# Pairing two helices with a greasy, basic patch

How does a small protein hold a surface that is oily in the middle and positively charged around it? The target here is a bacterial gamma-butyrobetaine hydroxylase-like N-terminal domain-containing protein. Its chosen site combines alanine, proline, leucine and phenylalanine with arginines, lysine and a polar glutamine. A binder must bury the oily part while giving the charged and polar groups suitable partners.

Structures and outcomes alike are computed: a model judges the predicted interfaces, and nothing here is measured.

Target sequence: MDQHPLPTDIHLHQQSGVLELAFDDGARFRLPCEYLRVYSPSAEVRGHSPATAKLQVGKERVKITDIQPVGQYAIKLFFDDGHHSGLYDWQYLYKLGRAWQPLWFEYLTKLRDAGHARRDPDPFDELKARGEAPSELPAGTTAV

Starting binder, a 64-residue minibinder: MTREEKIKLLKEKIQSLRETIEMAIDILEMGENDDDSKAYMKAATEYMKMLIKEIKQLIKELSQ

Co-folded model of the target and the binder:
Amino acid sequence: MDQHPLPTDIHLHQQSGVLELAFDDGARFRLPCEYLRVYSPSAEVRGHSPATAKLQVGKERVKITDIQPVGQYAIKLFFDDGHHSGLYDWQYLYKLGRAWQPLWFEYLTKLRDAGHARRDPDPFDELKARGEAPSELPAGTTAV
Amino acid sequence: MTREEKIKLLKEKIQSLRETIEMAIDILEMGENDDDSKAYMKAATEYMKMLIKEIKQLIKELSQ
Repeated sequence: MDQHPLPTDIHLHQQSGVLELAFDDGARFRLPCEYLRVYSPSAEVRGHSPATAKLQVGKERVKITDIQPVGQYAIKLFFDDGHHSGLYDWQYLYKLGRAWQPLWFEYLTKLRDAGHARRDPDPFDELKARGEAPSELPAGTTAV
Repeated sequence: MTREEKIKLLKEKIQSLRETIEMAIDILEMGENDDDSKAYMKAATEYMKMLIKEIKQLIKELSQ
């Protein structure tokens, strides 16, 4: 329990559609609404495990409309496509932030392999074009 | 792309590779073998393969 980072700030940027998360280990993540929607931990999306997850298509313009605290351990995200059944605990949000690159690559690969093309700009590319990093880790982690 | 842009992209891909390796090591050191940990490791492996391919191509282009 006390080995897992805890959030110190949760801020929804409604204009850019980005959820910003700061954790007590110094990590900071900027996660697009689309990313959070397609990796929703709800049973309807994830099933019983990542291997049974249902490919989410056409979510490029989905936005978070509300955030509801659940106890002291999670948030529930409400999306404007009606999806609100995902419970994002702090450990899951942290993992999504740390692993955004391989997970986003995997999602895009699955879309392509299923014959779907995204029509909107990549939201992570848009973040970087604004000079914002999707993931910022504490400086003491580098060995180079 | 300009040479300067290619060098910037190379630096970014090398940083992405390093971050992915560190995440994979963290998963392995935790010793967890649940379905989520396996999925993260599989995704990381495929992403690292792609990054290495792109890094090799960029180095080849910059060496010409």

Two binder helices make the predicted contacts. On helix 1, Ser16 and Glu19 hydrogen-bond to target Gln101, Met23 packs against target Ala99, and Asp26 forms a salt bridge with target Arg98. On helix 2, Asp36 pairs with target Arg46, while Tyr40, Ala43, Tyr47 and Met50 cover an oily strip that includes target Pro102, Leu103 and Phe105. Each design below changes the parent sequence, meaning the best version so far.

## p.Asp26Ser

What happens if helix 1 gives up the acid facing target Arg98?

The mutation is predicted to leave binding about the same, so the parent sequence keeps Asp26. The aspartate's salt bridge with Arg98 disappears, and Ser26 makes only slight contact with that arginine. Perhaps this exposed charge pair contributes little overall.

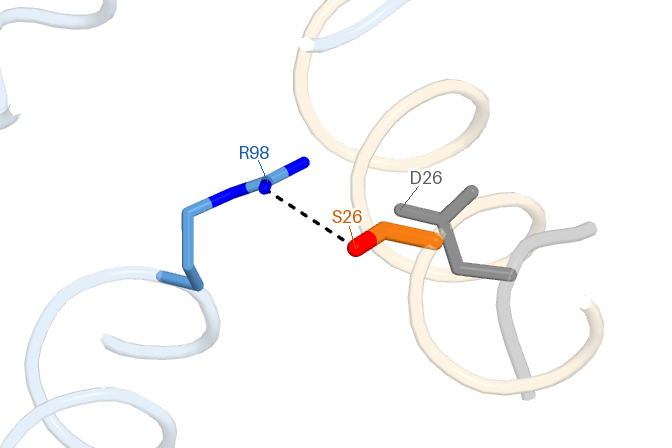
Close-up of p.Asp26Ser with the old side chain in gray, the new one in orange and target Arg98 in blue. Dashes in these pictures mark polar contacts in a single prediction; the discussion ignores those that don't recur across predictions.

## p.Tyr47Glu

Can an acid replace the aromatic ring in the middle of helix 2?

In silico, this design underperforms the parent sequence by a wide margin, and Tyr47 stays. The tyrosine hydrogen-bonds to target Gln101 and packs on Gln101, Pro102 and Phe105. With Glu47 the model finds no docked arrangement it trusts, so there are no new contacts to read. A likely reason is that a charged chain is a poor substitute for a ring against proline and phenylalanine.

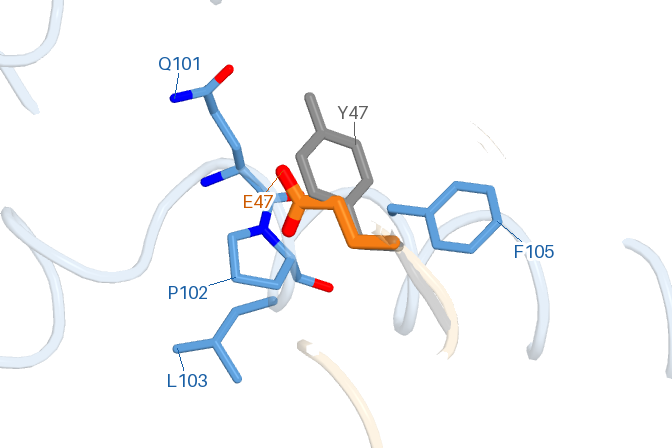
Close-up of p.Tyr47Glu, laid onto the earlier design's pose, with target Gln101, Pro102, Leu103 and Phe105.

## p.Met30Glu

Met30, on helix 1, has no steady contact with the target. What does a glutamate do there?

It brings a predicted gain, and Glu30 joins the parent sequence. The new side chain only grazes target Lys95, while Met23 now also packs on target Pro102. Negative charge near a lysine is plausibly favorable, though so light a contact doesn't fully explain the result.

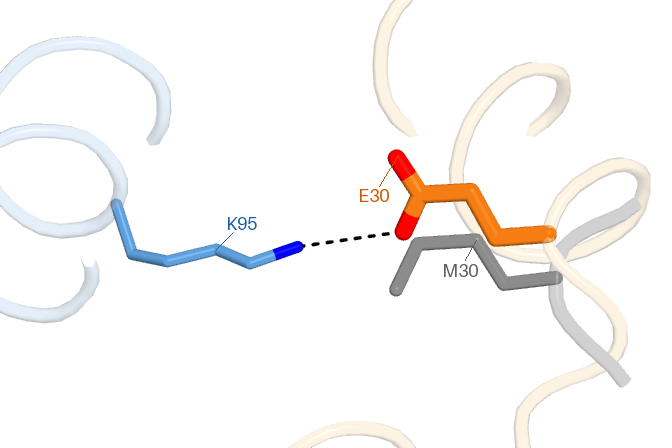
Close-up of p.Met30Glu with target Lys95.

## p.Met23Glu

Met23 touches both oily and basic target residues. Would an acid suit it, with Arg98 so near?

The mutation is predicted to diminish binding severely, so Met23 remains. The methionine packs on target Arg98, Ala99 and Pro102; with Glu23, no reliable pose emerges. The probable cost is placing a charge against alanine and proline, which the nearby arginine doesn't appear to offset.

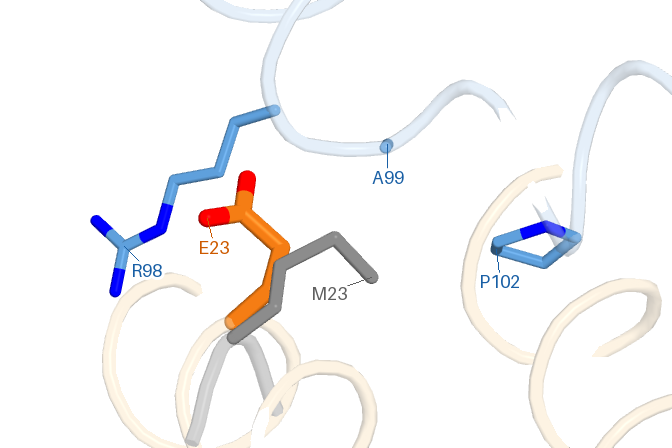
Close-up of p.Met23Glu with target Arg98, Ala99 and Pro102.

## p.Ala43Arg

How much room is there around Ala43, the small helix 2 residue resting on target Pro102?

Arginine produces a large predicted loss, and the parent sequence is unchanged. The model can't place this design with confidence, so Arg43's own contacts are unknown. The likely trouble is a long, charged chain where a methyl group fits.

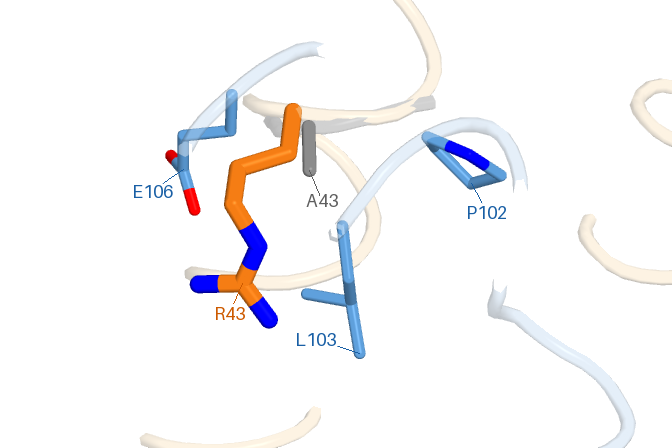
Close-up of p.Ala43Arg, laid onto the earlier design's pose, with target Pro102, Leu103 and Glu106.

## p.Glu19Arg and p.Glu22Arg

What if two helix 1 acids become bases together?

This design falls far behind the parent sequence in silico, and both glutamates stay. Glu19 hydrogen-bonds to target Gln101 and Glu22 packs on target Thr142, but the double mutant yields no dependable interface. Adding positive charge to a site already rich in it may cause repulsion. The pair was changed together, so neither mutation can be blamed alone.

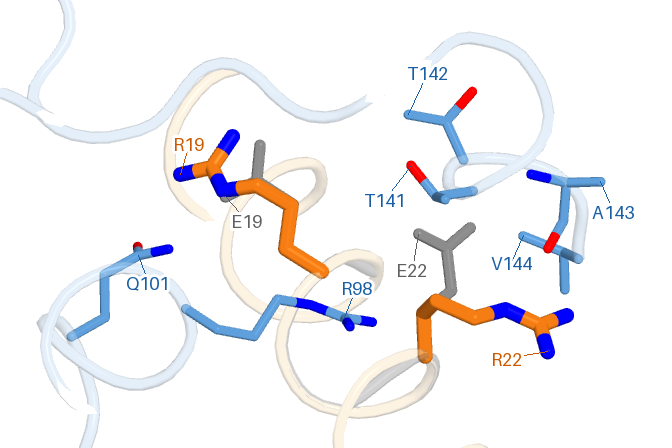
Close-up of p.Glu19Arg and p.Glu22Arg, laid onto the earlier design's pose, with target Arg98, Gln101, Thr141, Thr142, Ala143 and Val144.

## p.Met23Asp

Does a shorter acid fare differently from glutamate at position 23?

No: the predicted loss is again large, and methionine stays. Its packing on target Arg98, Ala99 and Pro102 has no visible replacement, because the model offers no trustworthy pose for Asp23. As with glutamate, an acid seems a poor match for the oily part of this contact.

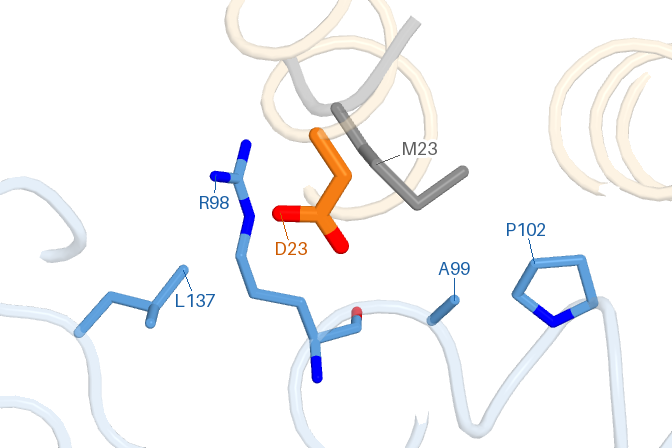
Close-up of p.Met23Asp with target Arg98, Ala99, Pro102 and Leu137.

## p.Ser16Gln

Ser16, on helix 1, hydrogen-bonds to target Gln101. Can a longer polar side chain do the same job?

Glutamine is predicted to diminish binding, so the serine is retained. Gln16 still packs on Gln101, but the hydrogen bond is gone. The bigger side chain probably fits less neatly here, even though it is polar too.

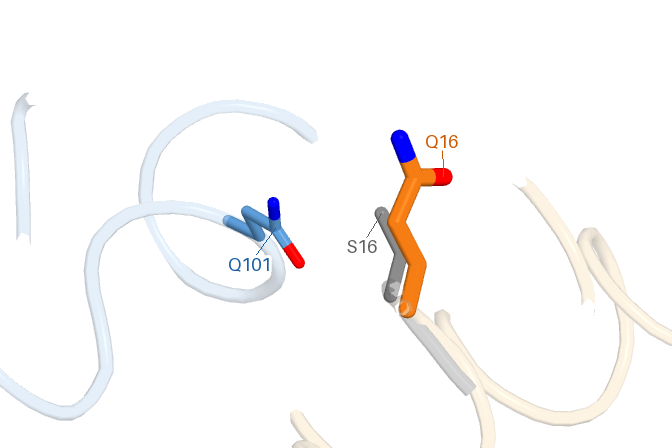
Close-up of p.Ser16Gln with target Gln101.

## p.Glu22Asp and p.Met23Asp

What if position 22 keeps its charge but gets shorter, while position 23 becomes aspartate as well?

A large predicted loss follows, and neither mutation is kept. The parent's contacts from Glu22 to target Thr142, and from Met23 to Arg98, Ala99 and Pro102, give way to no confident arrangement. Asp23 alone is already predicted to be this damaging, so it may account for the result; what Asp22 adds is unclear.

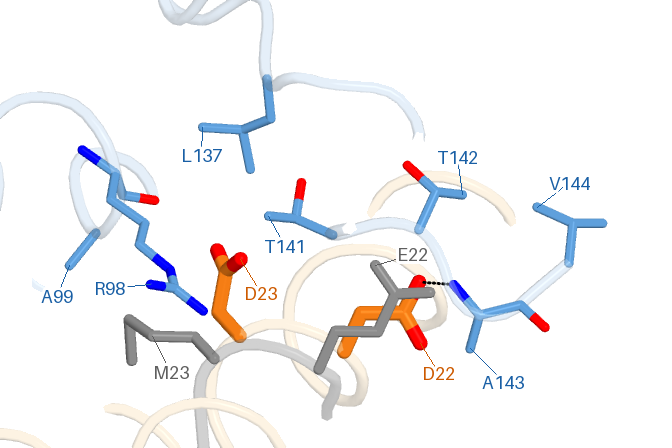
Close-up of p.Met23Asp and p.Glu22Asp with target Arg98, Ala99, Leu137, Thr141, Thr142, Ala143 and Val144.

## p.Ser16Leu and p.Glu22Asp

And if Asp22 is paired with an oily residue at position 16?

In silico, the design is much weaker than the parent sequence, which carries on unaltered. Ser16's hydrogen bond to target Gln101 and Glu22's packing on Thr142 are the contacts at stake, and no secure pose replaces them. Leucine can't hydrogen-bond through its side chain, a plausible handicap beside glutamine, but the two mutations aren't separated.

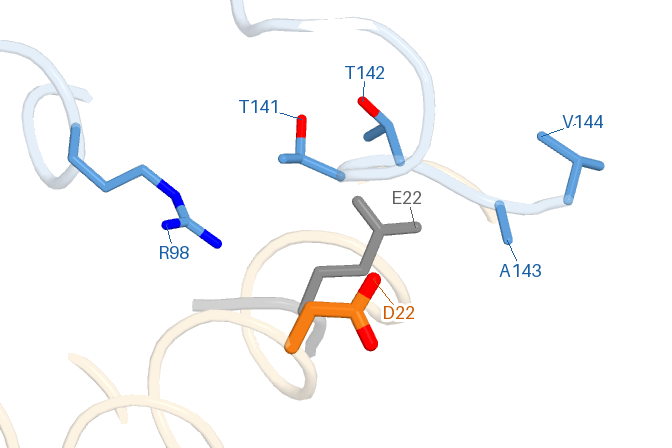
Close-up of p.Glu22Asp with target Arg98, Thr141, Thr142, Ala143 and Val144.

## p.Ala43Val

Arginine is a drastic change at position 43. What about valine, only slightly larger than alanine and still oily?

It too is predicted to bring a large loss, and Ala43 stays. Val43 keeps target Pro102 and adds Glu106, yet other contacts vanish: Glu19 with Gln101, Met23 with Pro102, and Tyr40 with Lys95. Tyr40 picks up Ala99 instead. The extra bulk may push the helices out of their preferred fit.

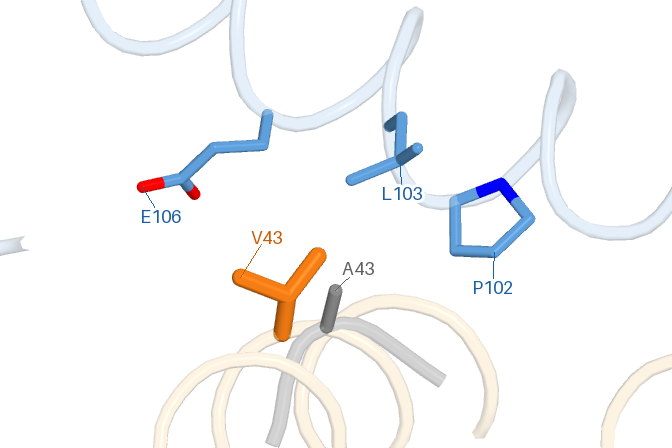
Close-up of p.Ala43Val with target Pro102, Leu103 and Glu106.

## p.Tyr47Phe

Is it the ring or the hydroxyl that matters at position 47?

Phenylalanine outperforms the parent sequence in silico and is carried forward. Phe47 loses the hydrogen bond to target Gln101 but still packs on Gln101, Pro102 and Phe105. Around it, Met23 and Tyr40 trade some contacts for others. The ring appears to be the essential part, and an oily one suits this surface.

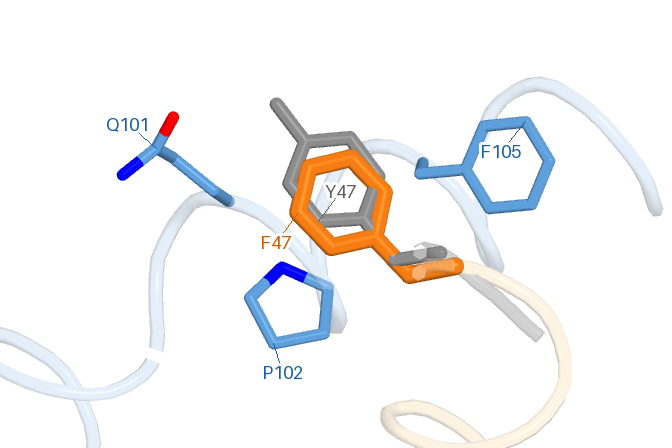
Close-up of p.Tyr47Phe with target Gln101, Pro102 and Phe105.

## p.Met23Leu and p.Asp26Ala

Can helix 1 take a different oily residue at 23 while losing its acid at 26?

Together these mutations are predicted to boost binding, and both enter the parent sequence. Leu23 holds target Arg98 and Ala99 but drops Lys95; Ala26 exchanges the Arg98 salt bridge for packing on Val144. The pose shifts, and Glu30 now forms a salt bridge with Lys95 and packs on Val144, while Glu32 loses its own link to Lys95. Better oily contact may help, but the credit can't be divided.

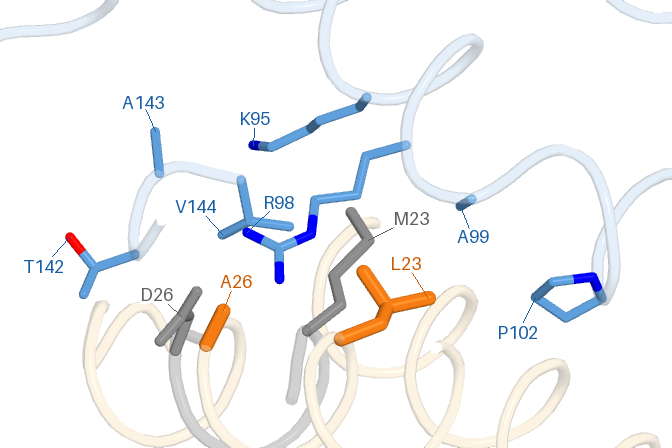
Close-up of p.Met23Leu and p.Asp26Ala with target Lys95, Arg98, Ala99, Pro102, Thr142, Ala143 and Val144.

## p.Phe47Tyr

In this new setting, does restoring the hydroxyl change anything?

Binding is predicted to be about level, so Phe47 stays. Tyr47 regains the hydrogen bond to target Gln101 and keeps the packing on Gln101, Pro102 and Phe105. The bond's benefit may be cancelled by the cost of burying a polar group.

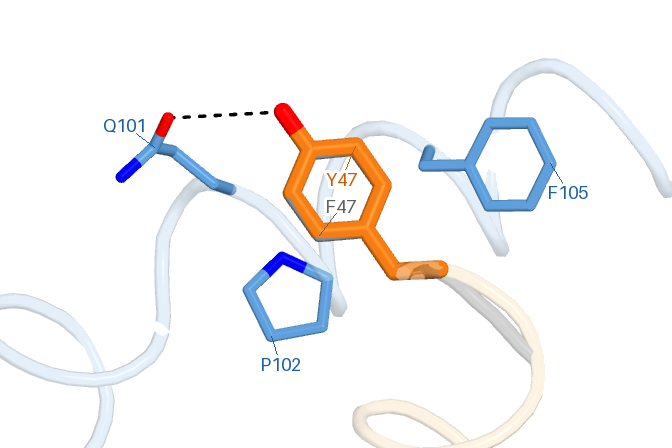
Close-up of p.Phe47Tyr with target Gln101, Pro102 and Phe105.

## p.Leu23Ala

How small can the oily residue at position 23 become?

Alanine gives a large predicted loss, leaving Leu23 in place. Ala23 still reaches target Arg98 but not Ala99. Ala26 and Glu30 also lose Val144, and Glu30 loses its salt bridge with Lys95, despite new contacts from Glu32, Asp35 and Ala43. A methyl group is probably too small to fill this space.

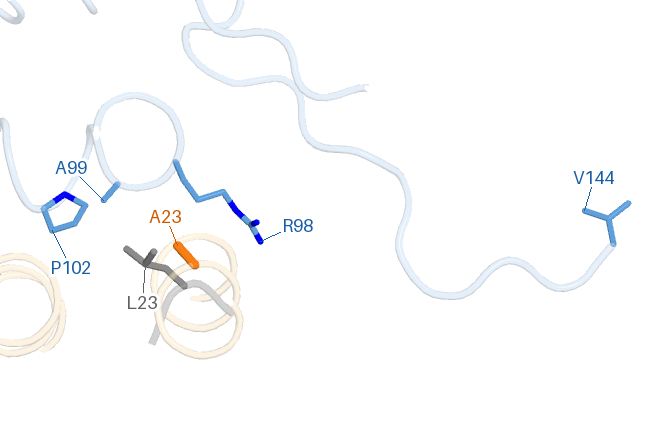
Close-up of p.Leu23Ala with target Arg98, Ala99, Pro102 and Val144.

## p.Tyr40His and p.Phe47Tyr

Can histidine stand in for Tyr40 on helix 2, with tyrosine back at 47?

The design is predicted to bind far less well, and neither mutation is kept. His40 holds target Leu103 but loses Lys95, while Ala26 and Glu30 lose Val144. Tyr47 alone is about neutral in this same parent sequence, so suspicion falls on His40, whose smaller, more polar ring may cover the surface less well.

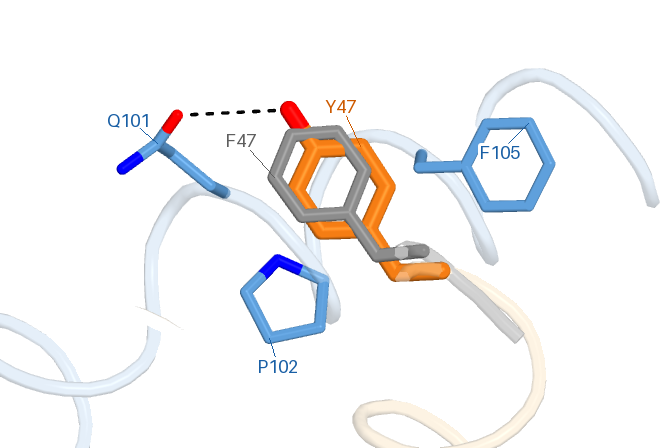
Close-up of p.Phe47Tyr with target Gln101, Pro102 and Phe105.

## p.Ile27Phe

Ile27, on helix 1, makes only light contact with target Val144. Is a large ring welcome there?

Phenylalanine underperforms badly in silico, so isoleucine remains. Phe27 merely brushes target Ala99, while Ala26 loses Val144 and Glu30 loses its salt bridge with Lys95. The added size may disturb its neighbors more than it helps.

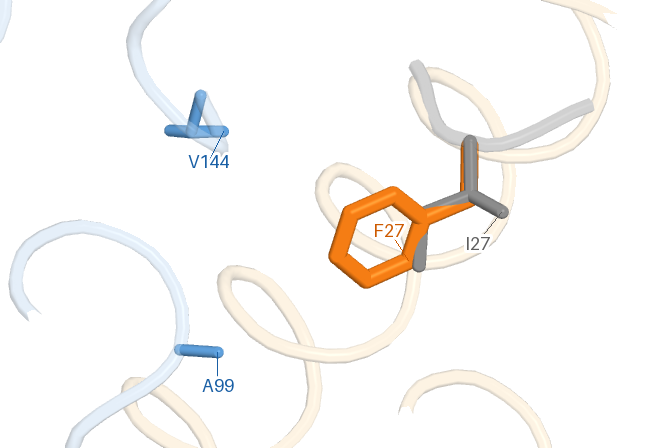
Close-up of p.Ile27Phe with target Ala99 and Val144.

## p.Glu46Pro

Glu46 lies within helix 2 and scarcely meets target Phe105. Does proline matter at so quiet a position?

It does: a predicted loss, plain though not among the largest, leaves Glu46 in the parent sequence. Pro46 touches Phe105 just as lightly, but the pose moves. Ala26 loses Val144, and both Glu30 and Tyr40 lose Lys95, despite new contacts elsewhere. Proline disfavors helices, which probably explains the shift.

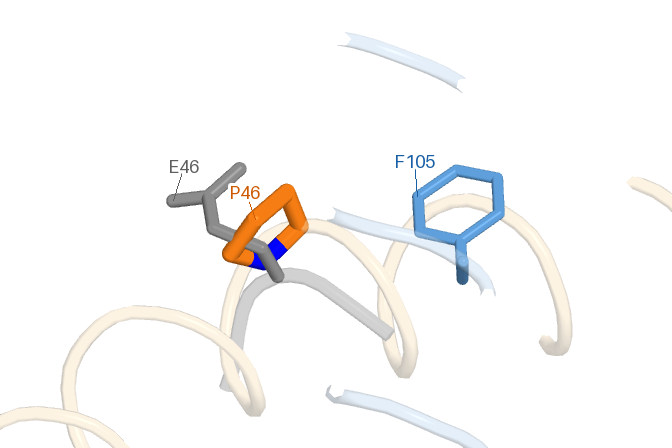
Close-up of p.Glu46Pro with target Phe105.

## Which sequence comes out ahead?

The overall best carries p.Met23Leu, p.Asp26Ala, p.Met30Glu and p.Tyr47Phe, and its predicted gain over the starting binder is large.

Final binder: MTREEKIKLLKEKIQSLRETIELAIAILEEGENDDDSKAYMKAATEFMKMLIKEIKQLIKELSQ

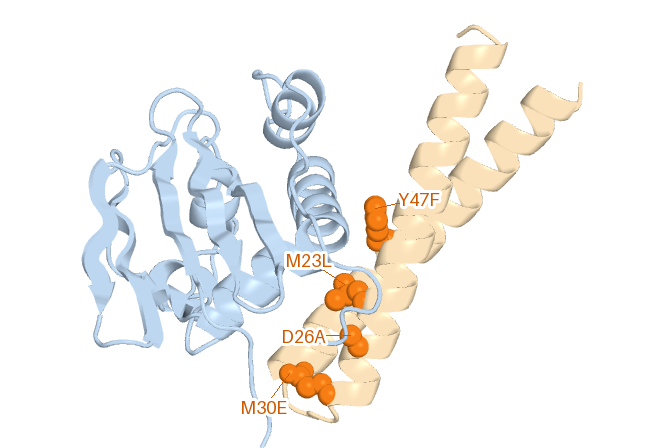
The whole final complex, with the target in pale blue, the binder in pale orange and the side chains that differ from the start as orange spheres.

## What does this target want from a binder?

The predictions favor an oily core with charge at its edges. Position 23 needs a mid-sized oily side chain: methionine and leucine serve, while alanine and both acids fail. Position 47 needs an aromatic ring, with or without a hydroxyl, and not an acid. Position 40 favors tyrosine over histidine, and position 43 favors alanine, since both valine and arginine cost a great deal.

Around that core, Glu30 suits target Lys95, and Ser16 suits Gln101 better than glutamine does. Glu19 and Glu22 look worth keeping, though they were changed only in combinations. Position 26 is more forgiving: serine is neutral, and alanine succeeds alongside Leu23. Asp36, facing target Arg46, and Met50, against Phe105, stay in the final interface but were never varied.

What should be avoided is charge against the oily strip, extra bulk at 27 or 43, and proline within helix 2.